The target is a Cyanovirin-N domain-containing protein from a fungus of the family Strophariaceae; the sequence shown may be just one domain of it.

Target sequence: MDLITCDDINEAPGSLLQPRQAASVCGATCTTHCFTPSGGGPDPNECHVIADALRFDSQNIAPVFQIGNGTSNIVSLTFSSCTSFFLNQASTPLNYCRTDFANVIDFVAPNCQATQNAHGGLCLADDGRWFIQVQHS

The site is built largely from strands, which display hydrophobic residues (F35, I74, F85, L87, L122, L124, F131) alongside polar ones such as H33, Q133 and Q135. Loops contribute T36, G70, T71, N73, Q89 and G128.

The binder is a nanobody, numbered sequentially rather than by an antibody scheme. Starting sequence: QVQLAESGGGLVQPGGSLRLSCSASGGFSSILLMGWYRQAPGKQRELVASILGSEIGHTNYADSVKGRFTISRDNVEKRVYLEMNNLKPEDTAVYYCNAFKDLKFYWGQGTQVTVSS

The two are predicted to dock like this:
Amino acid sequence: MDLITCDDINEAPGSLLQPRQAASVCGATCTTHCFTPSGGGPDPNECHVIADALRFDSQNIAPVFQIGNGTSNIVSLTFSSCTSFFLNQASTPLNYCRTDFANVIDFVAPNCQATQNAHGGLCLADDGRWFIQVQHS
Amino acid sequence: QVQLAESGGGLVQPGGSLRLSCSASGGFSSILLMGWYRQAPGKQRELVASILGSEIGHTNYADSVKGRFTISRDNVEKRVYLEMNNLKPEDTAVYYCNAFKDLKFYWGQGTQVTVSS
């Protein structure tokens, strides 16, 4: 049973015109911080649609996507009430896995609405280089 | 929308200090992420430092400035500061304040910092 992971496909040097210094952060941990309840957060079911789309694209387009470090340092997805984005704060481009992105969205959205109204949150990389945010669109 | 204005740039000798300031209009308290980027001639714009909003407060720094630069946020004065100490010639660049709100980046006009003998 060979699941495609970001670590399995990071050996394609010579074909990239991007800086060879793009770092992979697939599988890296992040710490969830929920926003304070204010009402008007995203519906976790609609955030899950984004997560499922990422899982589908992982199998049908590519497991890995790149986030630049200049003016293109964000990747954002929106469905209905939910917007999820990955923001790169590092000095190099980053490669991330679509399935990891999906898993983070599926954790943050429902856990940042438990006994309170949905309010969104973010997952900050342990080294501070990037974060994923889930918010009302 | 957010409008940003930088100040505090100038010419300084190596080892000197500067303090950059950035004022933000248009909902300062609702801006989650603010920061400083810099661009030297012939190079891409790069992150220098960033600070998350009051709830989280986490700061992040480029490796090249850690221990020398400090970012801070003053919610009363609605400003973000960059304290730059022990400046080096390689710190010479145009420094831009930025804010991220509503899936858009907002940029100031930039302030020149020149470190030269």

Every structure and every change in binding described here is computed, and none is measured. All mutations are in the binder, and each variant is made from and compared with the incumbent, the best design so far. The first incumbent is the starting design, which cannot be placed on the target with confidence.

What does E55R+F100I, in CDR2 and CDR3 respectively, do to the starting design?

Prediction: It scores below the start. One mutation reverses a charge and the other replaces an aromatic ring with a branched aliphatic chain. Neither design has a reliable pose, so contacts cannot explain the difference.

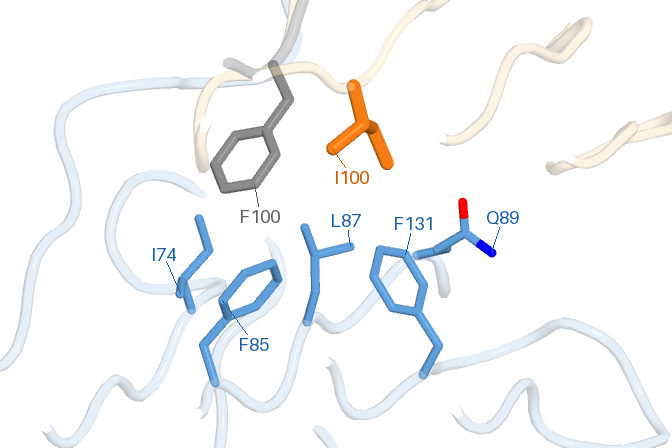
F100I near target I74, F85, L87, Q89 and F131, with the old side chain in gray, the new one in orange and target residues in blue. These views use one predicted model apiece and draw its polar contacts as dashes; only those that persist from model to model count as bonds in the text.

How does L32N+L103V, in CDR1 and CDR3, fare?

Prediction: It comes out far ahead and becomes the incumbent. The binder now has a defined pose, in which its N32 hydrogen-bonds to target Q133 and its V103 lightly brushes target I74, S76, T83, F85 and Q135. An amide can pair with glutamine as leucine cannot, and valine may fit more easily, but the gain belongs to the two mutations together.

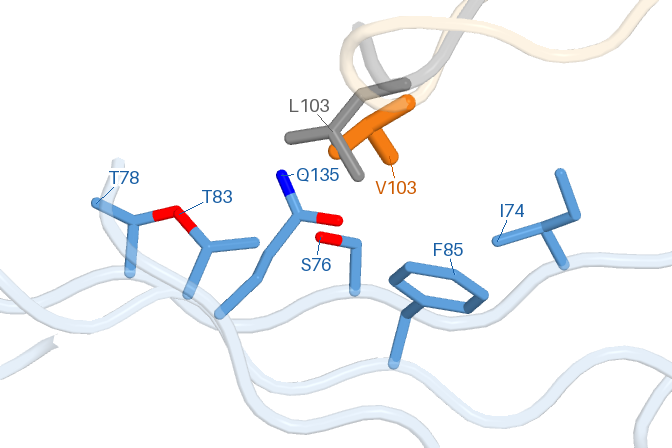
L103V with target I74, S76, T78, T83, F85 and Q135.

What follows from L33R in CDR1 and E55W in CDR2?

Prediction: L33R+E55W scores below the incumbent. Arginine keeps leucine's contacts with target L87 and F131 and adds a hydrogen bond to target Q89. Tryptophan gives up glutamate's hydrogen bond and packing with target T36, only grazing target H33 and C34, and binder F105 loses target N73. A charge beside hydrophobic residues could be costly, as could the bulky ring.

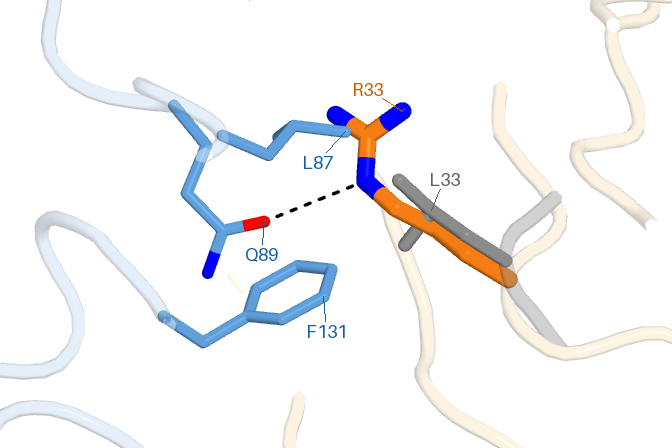
L33R beside target L87, Q89 and F131.

What if the CDR2 glutamate becomes an amide, E55Q?

Prediction: The variant scores about level with the incumbent, which stays. Contact with target T36 gives way to a hydrogen bond with the backbone of target C34. One polar link seems to replace another, suggesting that the negative charge is dispensable.

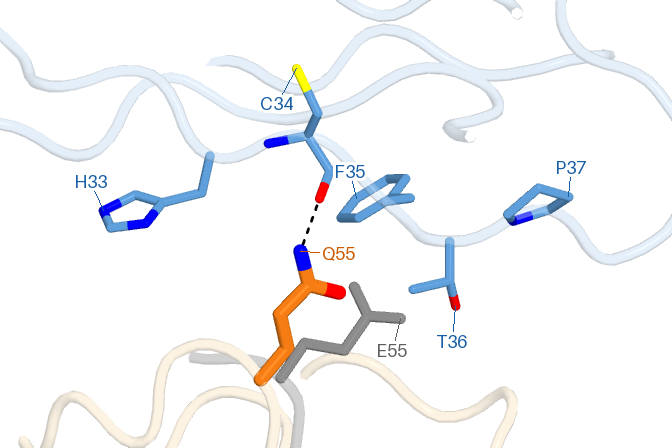
E55Q and target residues H33 through P37.

Where does H58F+F100R, in CDR2 and CDR3, leave the design?

Prediction: It falls far behind, and the pose becomes uncertain. In the incumbent, binder H58 rests against target L124, and binder F100 against target I74, F85 and L87. Putting a charge on that hydrophobic patch is a plausible cause, although this pair does not isolate it.

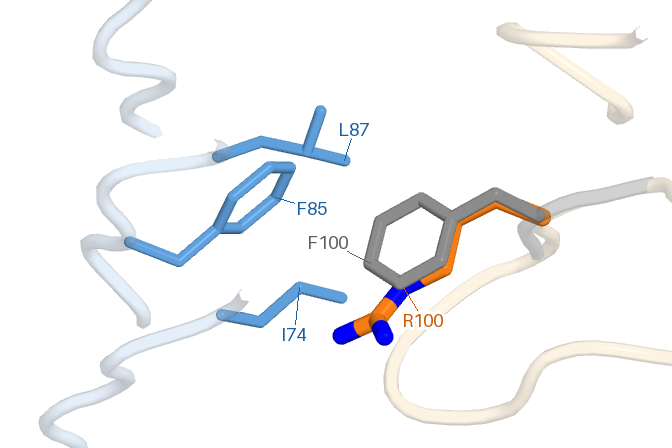
F100R by target I74, F85 and L87, with the variant overlaid on the earlier design's pose.

What is the effect of L52F in CDR2?

Prediction: L52F scores above the incumbent and takes its place. Both side chains lie against target L124 and F131. With the partners unchanged, the gain may come from the larger ring covering them more fully.

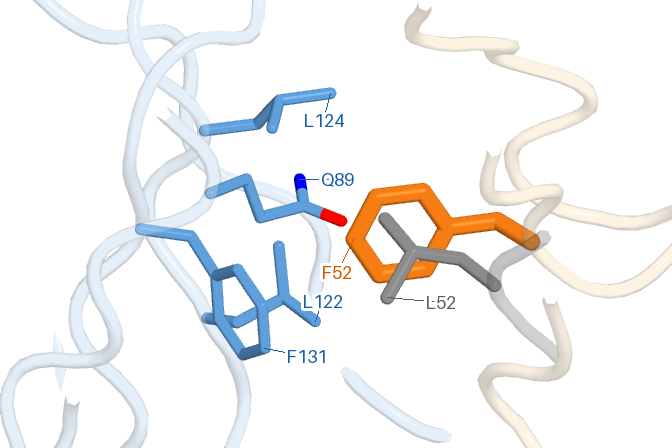
L52F among target Q89, L122, L124 and F131.

How does H58F in CDR2 perform alone?

Prediction: It comes out behind. Phenylalanine retains histidine's contact with target L124 and also reaches target G128. The contacts do not explain the loss, and a wider footprint is no guarantee of better predicted binding.

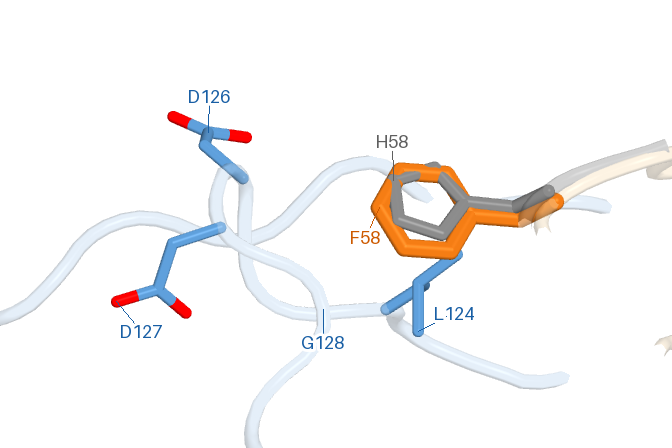
H58F next to target L124, D126, D127 and G128.

What about H58F+F100L+F105Y, which adds two CDR3 mutations to that CDR2 change?

Prediction: The trio scores above the incumbent, and all three are carried forward. Binder F58 again adds target G128, while binder L100 keeps only F85 of the target's I74, F85 and L87 patch. At binder position 105, phenylalanine lay against target N73 and L87; tyrosine lies against N73 and I74 and hydrogen-bonds to N73. Since H58F alone lost ground, the CDR3 pair presumably supplies the benefit.

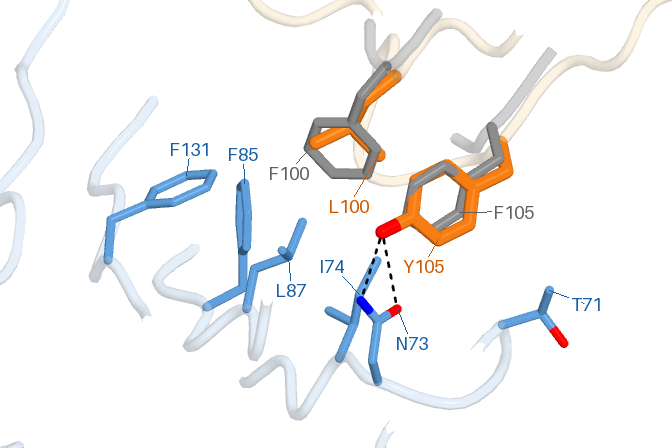
F105Y and F100L with target T71, N73, I74, F85, L87 and F131.

What happens when Y105F takes the CDR3 hydroxyl away again?

Prediction: The variant scores far below the incumbent. The ring still touches target N73 but loses the hydrogen bond and trades target I74 for L87. Binder R45 and W107 leave target T71, and binder F58 leaves target G128. New contacts, from binder I56 to target F35 and binder N60 to target G128, do not compensate. The hydroxyl appears to help set how the whole binder sits.

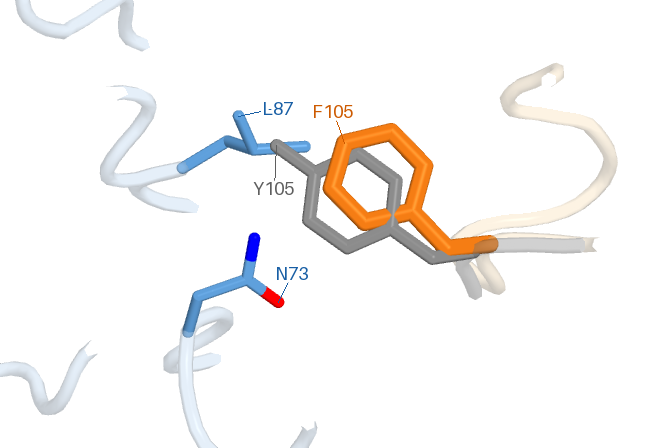
Y105F by target N73 and L87, with the old binder overlaid on the new pose.

How does the isomer swap L100I in CDR3 turn out?

Prediction: It comes out far behind. Leucine meets target F85, whereas isoleucine meets target I74 and L87 instead. The two are similarly hydrophobic, so shape is the likely issue: branching close to the backbone may keep isoleucine from reaching F85.

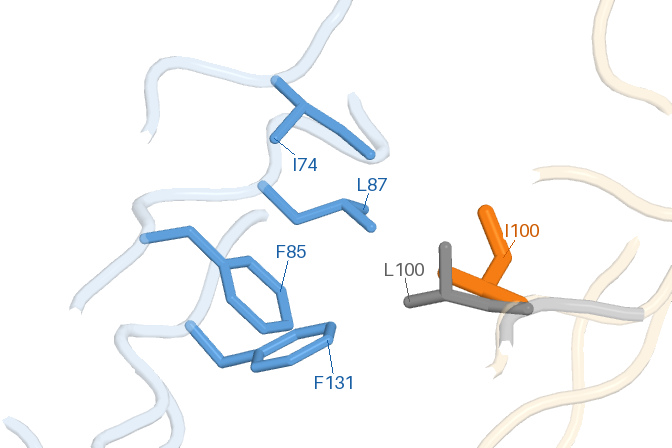
L100I amid target I74, F85, L87 and F131.

What comes of E55G+I56Y+Y105F, spanning CDR2 and CDR3?

Prediction: This variant scores far below the incumbent. The pose shifts, and glycine loses the hydrogen bond to target T36. Binder I56 lay against target H33 and L122; tyrosine instead contacts target C34 and F35 and hydrogen-bonds to the backbone from C34 to T36. Binder F105 lacks the bond to target N73, and binder R45 again leaves target T71. Y105F alone was very costly, so the CDR2 mutations cannot be judged, except that they fail to rescue it.

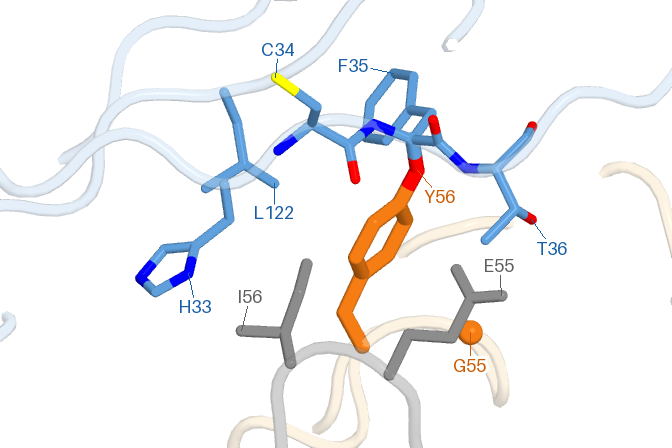
I56Y and E55G with target H33, C34, F35, T36 and L122.

How does Y105V in CDR3 compare?

Prediction: Y105V lands far behind the incumbent. Valine only skims target N73, losing both the hydrogen bond and the contact with target I74. Binder L100 picks up target L87, but that seems a poor substitute for tyrosine's reach and polar tip.

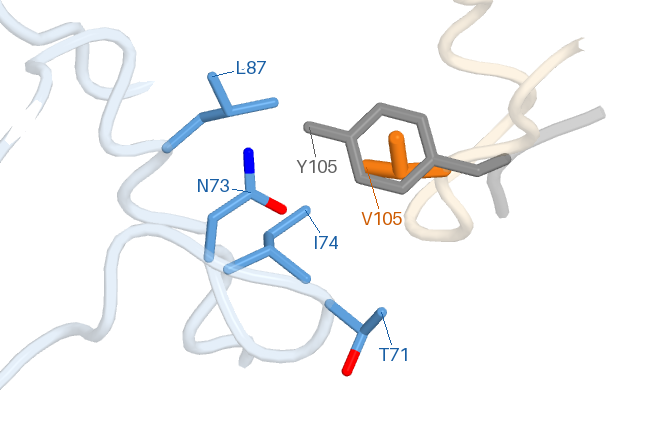
Y105V near target T71, N73, I74 and L87.

What does the CDR2 reversion F52L do at this point?

Prediction: It comes out ahead and is the new incumbent. Either residue now touches target L122, L124 and F131, but with leucine, binder L33 gains target L87 and binder L100 gains target I74. The smaller side chain may let the other loops settle closer. Phenylalanine was favored before positions 58, 100 and 105 changed, so the preferred size evidently depends on the rest of the binder.

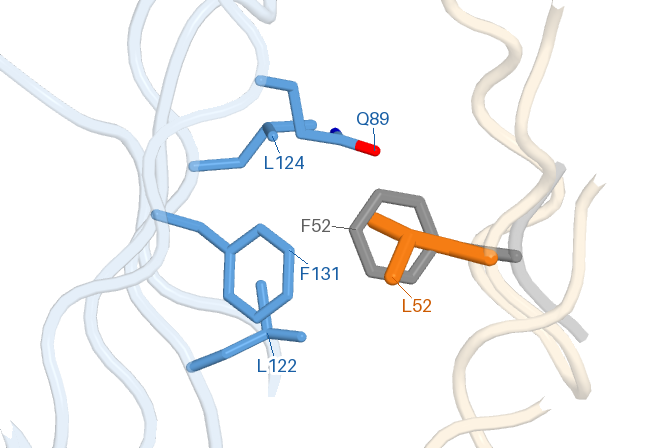
F52L with target Q89, L122, L124 and F131.

Where does E55D+F58H+V103L, in CDR2 and CDR3, stand?

Prediction: It scores below the incumbent. Aspartate hydrogen-bonds to target T36, which glutamate now only grazes. However, histidine keeps target L124 without G128, leucine keeps target F85 without I74, and binder N32 loses target F35. The lost packing may outweigh the new bond, though no one mutation can be blamed.

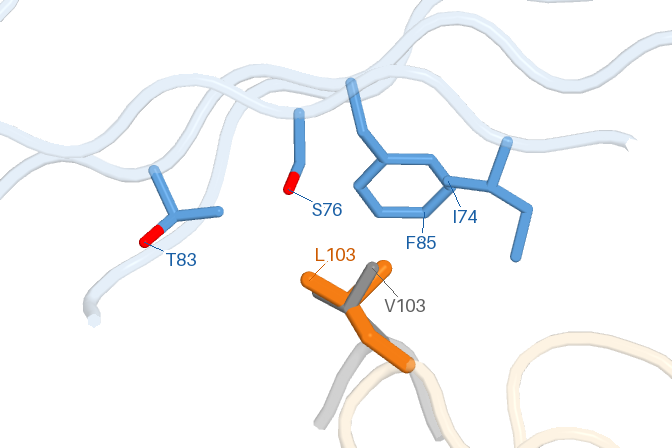
V103L beside target I74, S76, T83 and F85.

What results from L52G+E55R, both in CDR2?

Prediction: The pair comes out far behind. Glycine has no lasting contact where leucine covered target L122, L124 and F131, while arginine leans on target T36 more than glutamate did. Nearby contacts rearrange, with binder F58 gaining target F131 and losing G128. Uncovering the hydrophobic patch is the likelier cost, but the charge reversal may contribute.

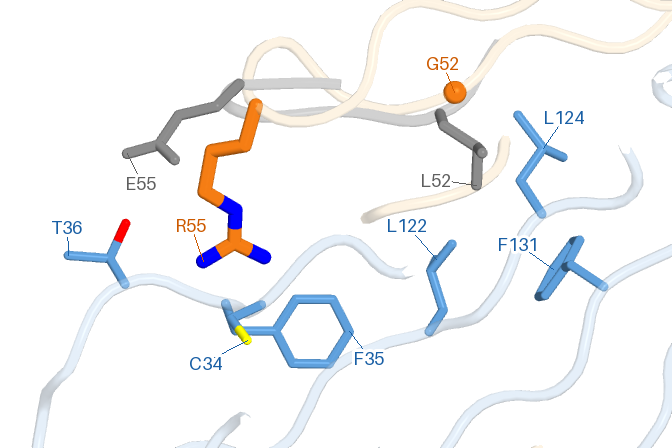
L52G and E55R with target C34, F35, T36, L122, L124 and F131.

How does I56L+F58I+D102V, in CDR2 and CDR3, perform?

Prediction: It scores far below the incumbent. Binder L56 preserves the contacts with target H33 and L122, and binder I58 holds target L124 but not G128. Like the aspartate it replaces, binder V102 just brushes target Q135, now with T83 and F85 too. Binder N32 loses target F35 and gains a hydrogen bond to target Q135. These modest changes do not readily explain so large a drop.

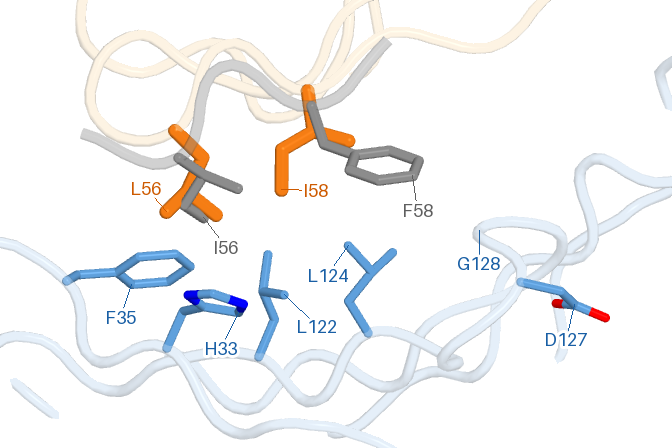
I56L and F58I with target H33, F35, L122, L124, D127 and G128.

What is the effect of F58Y+Y105T, in CDR2 and CDR3?

Prediction: The variant finishes far behind. Binder Y58 keeps target L124 and exchanges G128 for H33. Binder T105 makes only glancing contact with target N73 and I74, its hydroxyl probably too close to the backbone to bond as tyrosine's does. Binder N32 loses target F35 and Q133, and binder Y37 loses its packing against target T71. The other replacements of Y105 make that position the main suspect, though F58Y is not tested alone.

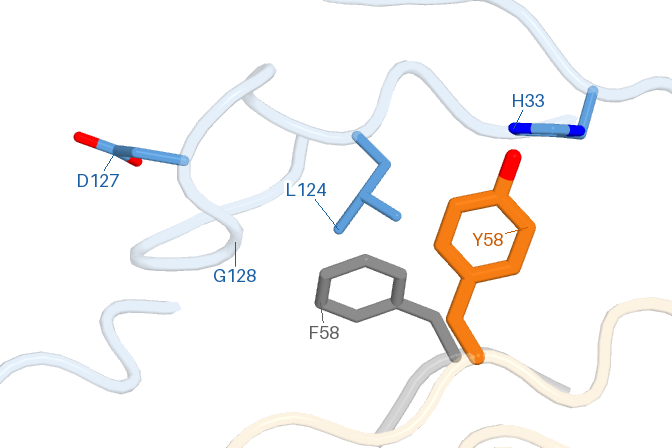
F58Y by target H33, L124, D127 and G128.

The best design overall is the incumbent produced by F52L, which differs from the start by L32N+H58F+F100L+L103V+F105Y. It scores far above the start and has a confidently predicted interface.

Final sequence: QVQLAESGGGLVQPGGSLRLSCSASGGFSSINLMGWYRQAPGKQRELVASILGSEIGFTNYADSVKGRFTISRDNVEKRVYLEMNNLKPEDTAVYYCNALKDVKYYWGQGTQVTVSS

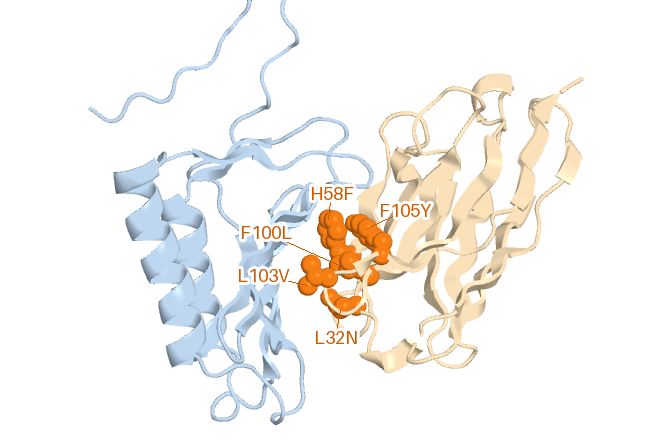
The final complex, with the target in pale blue, the binder in pale orange and side chains that differ from the start as orange spheres.

For this target, the predictions favor well-fitted hydrophobic side chains bordered by a few hydrogen bonds. The clearest preferences are in CDR3: tyrosine at 105, whose ring and hydroxyl engage target N73, and leucine at 100 against target I74 and F85. Valine at 103 shares that patch, though it is never tested alone.

In CDR2, the favored design covers target L122, L124 and F131 with leucine at 52, flanked by isoleucine at 56 and phenylalanine at 58. The choices at 52 and 58 should be judged in context, while 55 tolerates a neutral amide. In CDR1, asparagine at 32 bonds to target Q133, and leucine at 33 meets target L87 and F131. The unmutated binder residues Y37, R45 and W107 rest on target T71, and L47, S50 and N60 meet target Q89.

The predictions argue against replacing Y105 with phenylalanine or a short side chain, and against isoleucine in place of L100. Less directly, from variants with several mutations, they discourage arginine at 33 or 100 and glycine at 52, which bring charge to a hydrophobic patch or leave one bare.